The target was a DUF1653 domain-containing protein from Succinivibrio.

Target sequence: MTRPEPLNGEIFKHFKNNYYHIICVGHHSETEERMVVYERISKDDYLKDGSVIPVMEPCIRPLEMFMSEVDHQKYPDVEQKYRFERI

Starting antibody Fv, with heavy (HC) and light (LC) chains each numbered sequentially: VH: QVQLQQSRAELARPGASVKMSCKASGYTFTRVGIQWVKQRPGQALEWIGYIFPGNDDTKNNQKFKDKATLTADKSSSTAYMQLSSLTSDDSAVYYCARLDLLHPYWGQGTTLTVSS VL: DIVLTQSPAILSVTPGDSVSLSCRASQSIDNYLHWYQQRSHESPRLLITYASDRKSGIPSRFSGNGSGTDFTLNINSVETEDFGMYFCQQDAQYPVTFGGGTKLEIK

Every structure and every effect on binding described here was computed, not measured.

The first step, HC p.Phe52His, appeared to leave predicted affinity far lower. In the starting design, this CDR-H2 phenylalanine lay against target Asn8 and Gly9, where a loop runs into a strand. Glycine leaves its backbone exposed, offering a flat surface that a smaller, more polar ring may have covered poorly. The variant could not be placed reliably on the target.

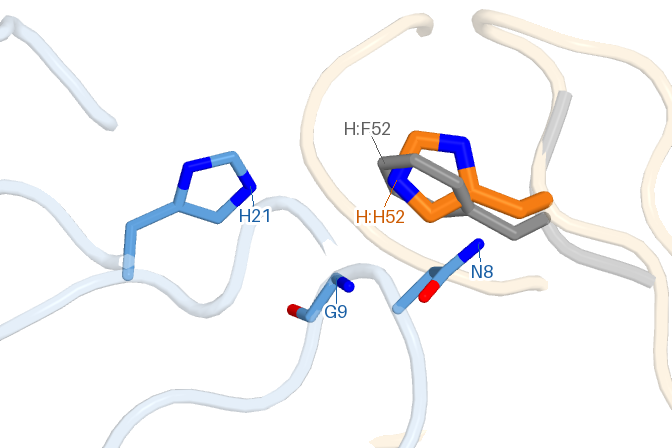
HC p.Phe52His beside target Asn8, Gly9 and His21, with the old side chain in gray, the new one in orange and target residues in blue. Each close-up shows one of several predicted models, with close polar atoms joined by dashes; the text goes by what most predictions agree on, which may be fewer bonds.

Predicted binding under HC p.Phe52Arg was severely impaired, again with no dependable model of the complex. Arginine has a flat tip, but it is charged and sits on a flexible stalk, probably a poor substitute for a rigid ring against target Asn8 and Gly9.

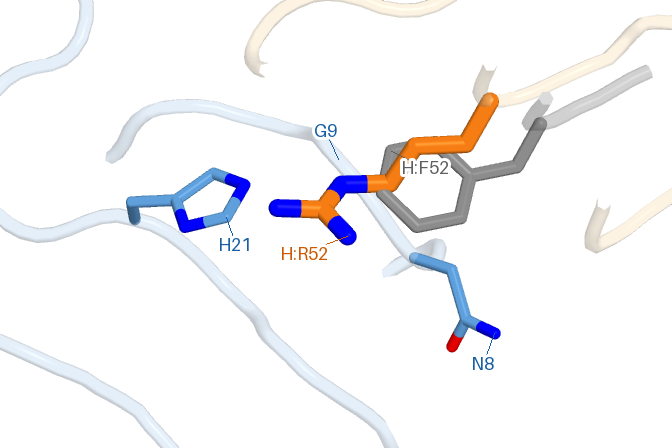
HC p.Phe52Arg with target Asn8, Gly9 and His21.

Under LC p.Ala92Glu, the interface was expected to become much weaker. This CDR-L3 alanine had nestled against target Met1. A longer, charged side chain might have crowded the methionine, though the binding arrangement was too uncertain to confirm it.

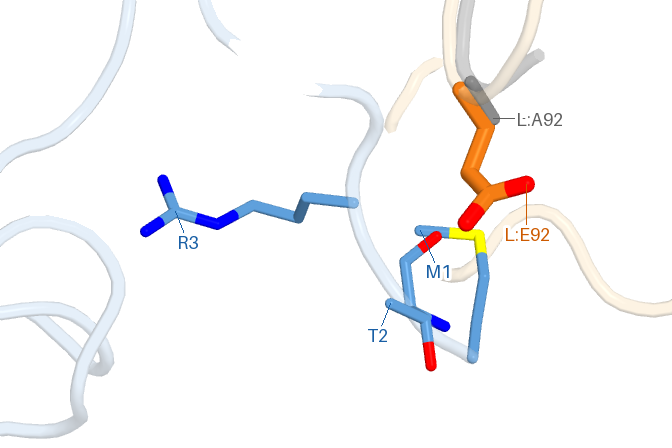
LC p.Ala92Glu, overlaid on the earlier design's pose, with target Met1, Thr2 and Arg3.

Per the model, LC p.Ile29Pro together with LC p.Tyr94Ser probably lowered affinity. LC Ile29, in CDR-L1, had only grazed target Met1, whereas LC Tyr94, in CDR-L3, had rested on target Pro4 and Leu7 and hydrogen-bonded to Arg86. Serine lacks that reach, and proline could have bent its loop. With both changes made at once and no reliable placement, neither could be singled out.

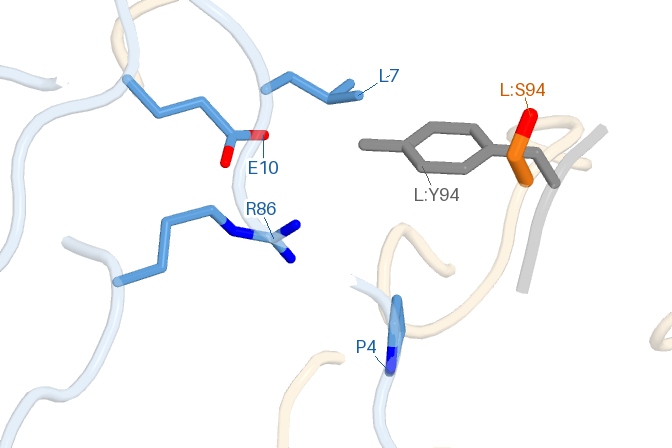
LC p.Tyr94Ser with target Pro4, Leu7, Glu10 and Arg86.

It seemed that HC p.Phe52Asn left computed affinity much lower. The model could not settle on a bound arrangement. Like histidine and arginine, asparagine offered hydrogen bonding in place of a nonpolar face, which suggested that covering target Asn8 and Gly9 mattered more than supplying polar partners.

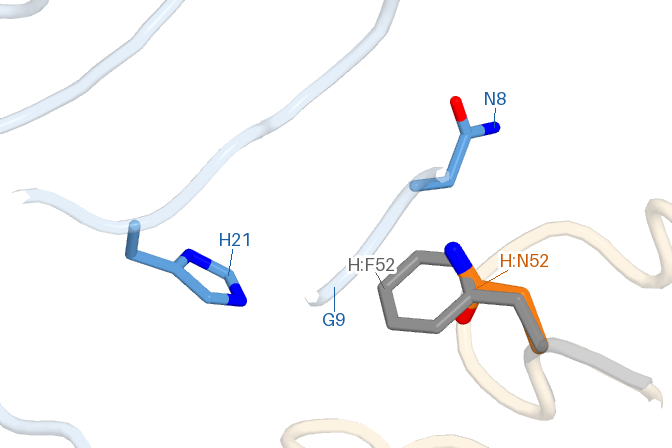
HC p.Phe52Asn, overlaid on the earlier design's pose, with target Asn8, Gly9 and His21.

Modelled binding under HC p.Tyr50Gln was roughly preserved. The CDR-H2 tyrosine had leaned on target Leu7 and hydrogen-bonded to the backbone of Asn8, while glutamine merely brushed both. Elsewhere, HC Tyr105 gained a hydrogen bond to the target Asp49 backbone, and packing was lost between HC Asp100 and target Tyr46 and between LC Asp91 and target Arg86. The ring appeared dispensable, but the starting design remained the current lead.

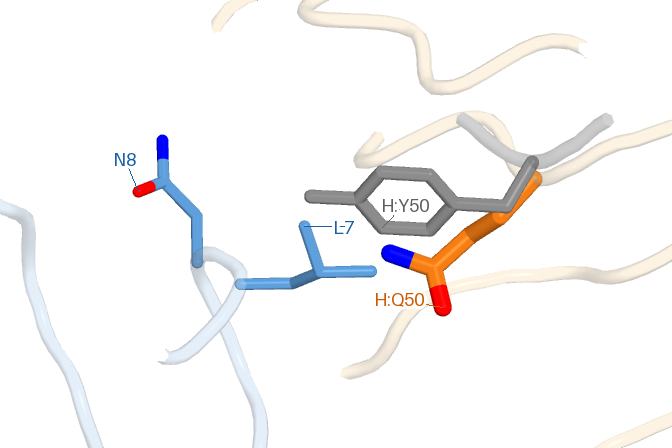
HC p.Tyr50Gln with target Leu7 and Asn8.

With HC p.Tyr50Leu, the predicted interface became far weaker, and its geometry was uncertain. Leucine might seem a natural neighbour for target Leu7, but it has no polar group to offer the Asn8 backbone. Tyrosine and glutamine both have polar tips, which may have been the difference, although glutamine had managed without the hydrogen bond itself.

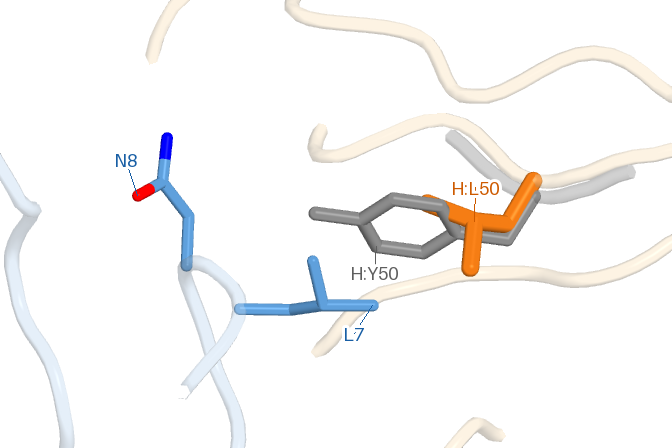
HC p.Tyr50Leu with target Leu7 and Asn8.

According to the model, HC p.Leu99Ile probably reduced affinity. This CDR-H3 leucine had made only glancing contact with target Leu7, so the old contacts did not explain the loss, and the new ones could not be trusted. Isoleucine branches next to the backbone and may have disturbed the loop.

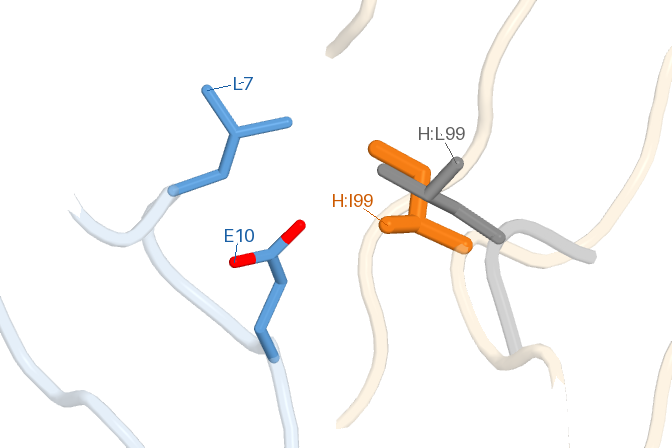
HC p.Leu99Ile with target Leu7 and Glu10.

The pairing of HC p.Phe52Val and HC p.Arg98Lys appeared to leave predicted affinity far lower, without a credible bound structure. Valine kept position 52 nonpolar but offered less surface to target Asn8 and Gly9. HC Arg98, at the base of CDR-H3, had only skimmed target Gly50. The result matched the earlier losses of the phenylalanine, though the lysine could also have contributed.

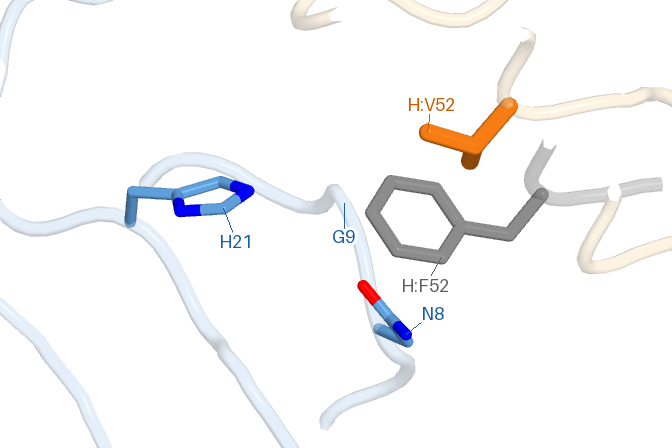
HC p.Phe52Val with target Asn8, Gly9 and His21.

Binding under LC p.Asp30Ile was predicted to be about the same. The CDR-L1 aspartate had touched target Met1 and formed a salt bridge with Lys81; isoleucine kept only a faint contact with Met1. Nearby, LC Gln27 took over from LC Ala92 against target Met1, LC Tyr32 replaced LC Tyr94 against target Pro4, and a hydrogen bond to target Arg86 was gained as some packing there was lost. This reshuffling may have offset the missing salt bridge. The change was not kept.

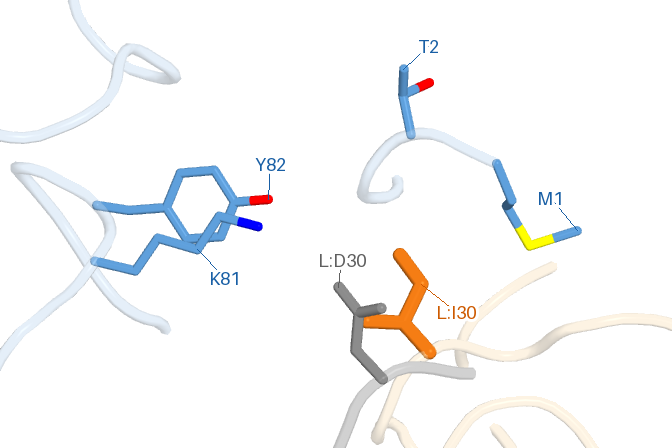
LC p.Asp30Ile with target Met1, Thr2, Lys81 and Tyr82.

Under HC p.Leu99Phe and HC p.Asp100Trp, the modelled interface became neither clearly stronger nor weaker. The phenylalanine settled against target Leu7 and Glu10. The tryptophan gave up the aspartate's hydrogen bond to target Tyr46, bonded to the Gly9 backbone instead, and spread across Ile11, Tyr46, Gly50 and Val52. LC Tyr32 gained a hydrogen bond to target Glu85, while HC His103 lost its bond to the target Gly50 backbone. CDR-H3 evidently had room for large rings, but the wider contact brought no net gain, and the current lead stood.

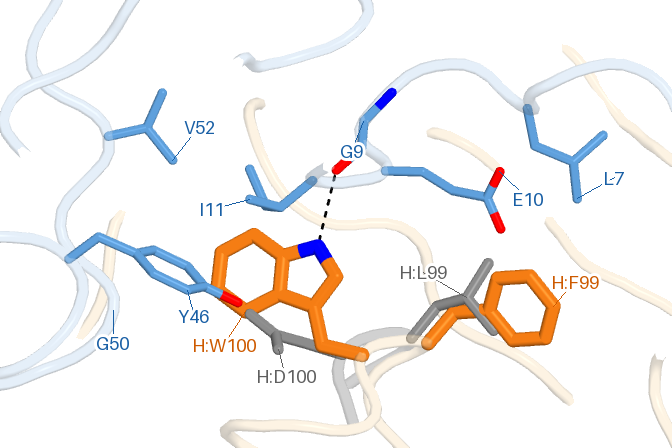
HC p.Leu99Phe and HC p.Asp100Trp with target Leu7, Gly9, Glu10, Ile11, Tyr46, Gly50 and Val52.

Per the model, HC p.Arg31Asn probably lowered affinity. The CDR-H1 arginine had stretched along target His21, Val52 and Pro54 and hydrogen-bonded to the Val52 backbone, while its own backbone bonded to His21. Asparagine could in principle keep that last bond but was likely too short for the rest. Its actual position remained in doubt.

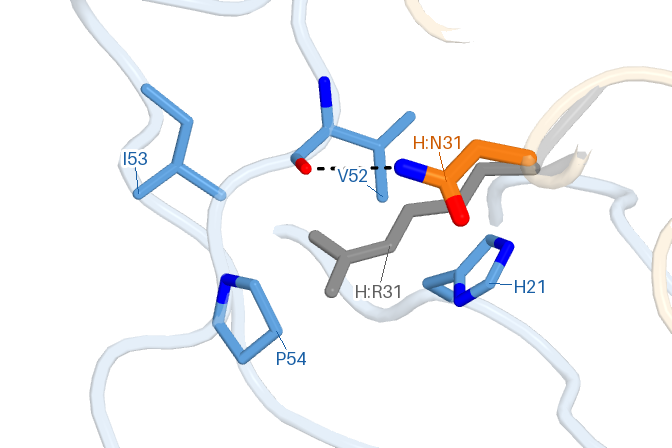
HC p.Arg31Asn with target His21, Val52, Ile53 and Pro54.

It seemed that HC p.Leu101Ile left predicted affinity higher, and this design became the current lead. Old and new side chains alike only grazed Ile87, at the end of the target sequence. LC Tyr50, in CDR-L2, gained contact with that residue but lost its hydrogen bond to the target Arg86 backbone, and LC Tyr32 drew away from target Arg3. These shifts gave no clear explanation for the gain.

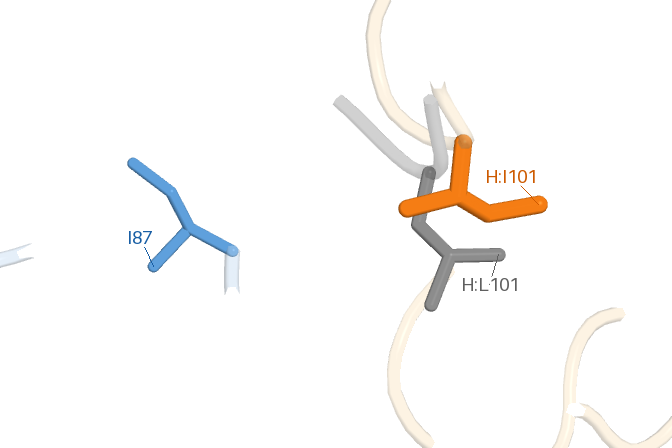
HC p.Leu101Ile with target Ile87.

Computed binding under LC p.Tyr32Asn was badly impaired, and the complex could not be modelled with confidence. In the current lead, this CDR-L1 tyrosine lay against target Arg86; in the starting design it had also reached Met1 and Arg3. An aromatic ring suits the long side chains of arginine and methionine, and a small amide probably left too little surface between them.

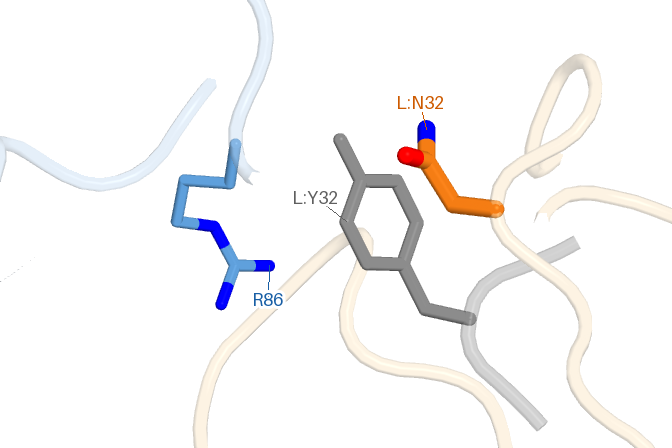
LC p.Tyr32Asn with target Arg86.

Under HC p.Asp100Leu, the interface was predicted to become stronger. Leucine gave up the hydrogen bond to Tyr46, in a target helix, but stayed against that residue, and may have suited its ring better than a charged group did. HC Arg98 now bonded to the target Asp49 backbone, and HC Ile101 rested on target Arg86 and formed a backbone-to-backbone hydrogen bond with Ile87. HC Asn55 lost a hydrogen bond to target Asn8, HC His103 lost packing against target Leu47, and LC Tyr32 left target Arg86. The change joined HC p.Leu101Ile in the current lead.

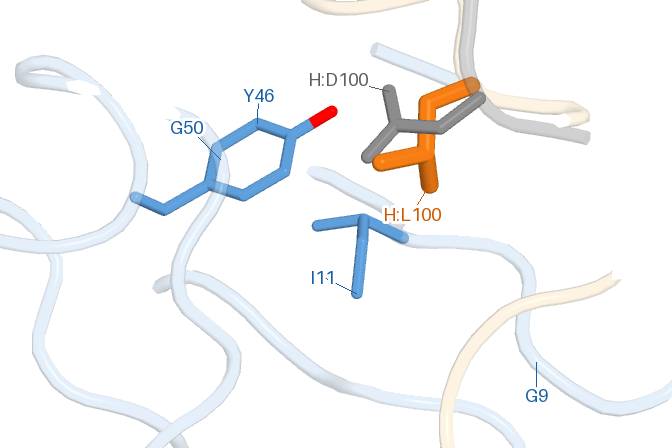
HC p.Asp100Leu with target Gly9, Ile11, Tyr46 and Gly50.

In the model, LC p.Tyr94Val probably lowered affinity. The tyrosine had covered target Pro4 and Leu7, by now hydrogen-bonding to Glu10, whereas valine made no lasting contact with the target. HC Ile101 also lost its newly gained contacts, and LC Tyr32 lost contact with target Arg3. As with the earlier serine, a short side chain seemed unable to span the gap.

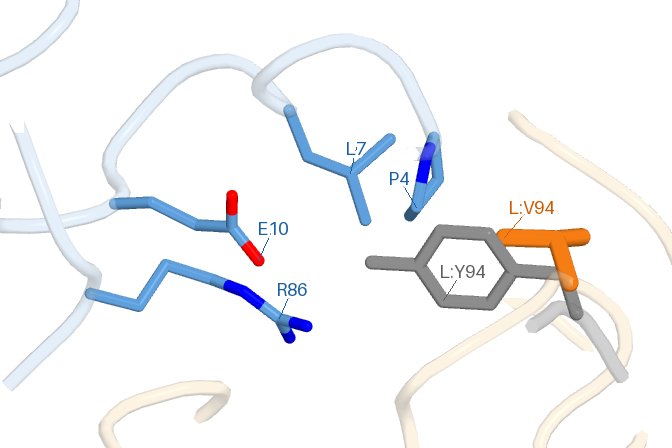
LC p.Tyr94Val with target Pro4, Leu7, Glu10 and Arg86.

Tried again on the current lead, HC p.Tyr50Leu appeared to leave predicted affinity far lower. The tyrosine had still been touching target Leu7 and bonding to the Asn8 backbone, and the leucine variant again had no reliable placement. The changes in CDR-H3 had not made a purely nonpolar side chain acceptable here.

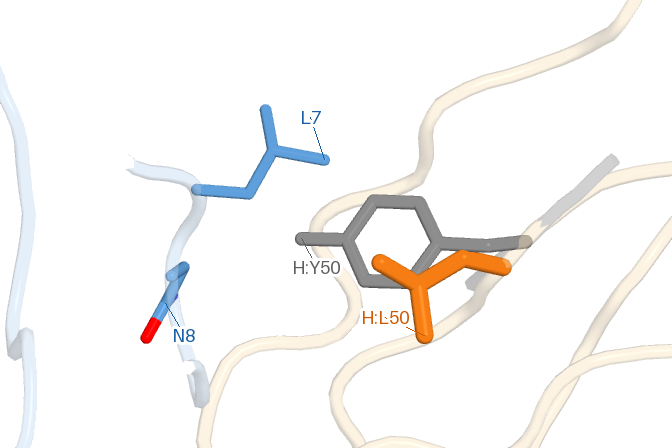
HC p.Tyr50Leu, made on the current lead, with target Leu7 and Asn8.

Predicted binding under HC p.Leu99Tyr with HC p.Ile101Leu was improved, and both changes were kept. Where leucine at 99 had only brushed target Leu7 and Glu10, tyrosine pressed against both and reached Arg86. Position 101 returned to its original leucine, retaining contact with target Arg86 and Ile87 but not the backbone bond to Ile87. LC Asp91 also lost its backbone hydrogen bond to target Arg86. The tyrosine's reach was a plausible source of the gain, though neither change was tested alone on this lead.

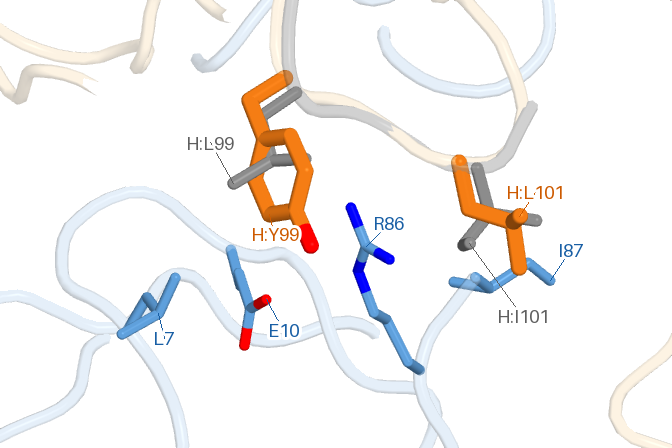
HC p.Leu99Tyr and HC p.Ile101Leu with target Leu7, Glu10, Arg86 and Ile87.

That design was the best overall, with a confidently modelled interface and far better predicted binding than the start. It differed from the start only by HC p.Leu99Tyr and HC p.Asp100Leu.

Final sequence: VH: QVQLQQSRAELARPGASVKMSCKASGYTFTRVGIQWVKQRPGQALEWIGYIFPGNDDTKNNQKFKDKATLTADKSSSTAYMQLSSLTSDDSAVYYCARYLLLHPYWGQGTTLTVSS VL: DIVLTQSPAILSVTPGDSVSLSCRASQSIDNYLHWYQQRSHESPRLLITYASDRKSGIPSRFSGNGSGTDFTLNINSVETEDFGMYFCQQDAQYPVTFGGGTKLEIK

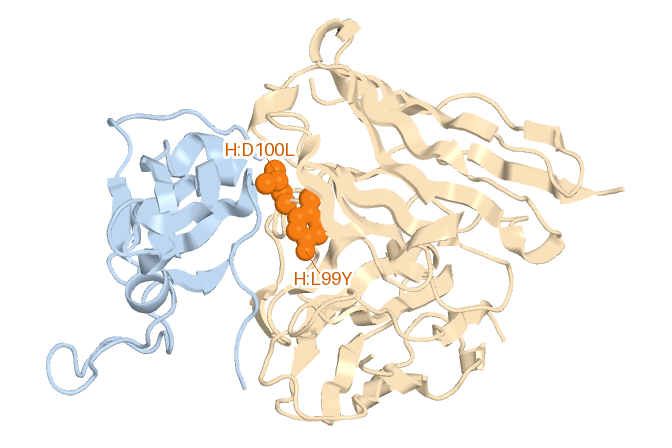
The whole final complex, with the target in pale blue, the binder in pale orange and side chains that differ from the start as orange spheres.

For this target, the predictions favored aromatic cover for the stretch from Met1 to Glu10. That meant keeping HC Phe52 over target Asn8 and Gly9, LC Tyr94 across target Pro4, Leu7 and Glu10, and LC Tyr32 beside target Met1 and Arg3. HC position 50 did best with a polar tip, either tyrosine or glutamine, and HC position 31 with a long arginine along target His21, Val52 and Pro54.

In CDR-H3, they favored leucine at 100 against target Tyr46, and tyrosine at 99, alongside leucine at 101, toward target Arg86. HC Leu102 against target Tyr46 and Ile87, the backbone contacts of HC His103 around target Tyr46 to Gly50, and the salt bridge from LC Asp91 to target Arg86 also carried the modelled interface, but were never varied. The salt bridge from LC Asp30 to target Lys81 appeared optional.

The predictions argued against replacing HC Phe52, shortening HC Arg31, LC Tyr32 or LC Tyr94, and placing leucine at HC 50, isoleucine at HC 99 or glutamate at LC 92. They favored a good fit over sheer size, since phenylalanine and tryptophan together in CDR-H3 touched more of the target without improving computed binding.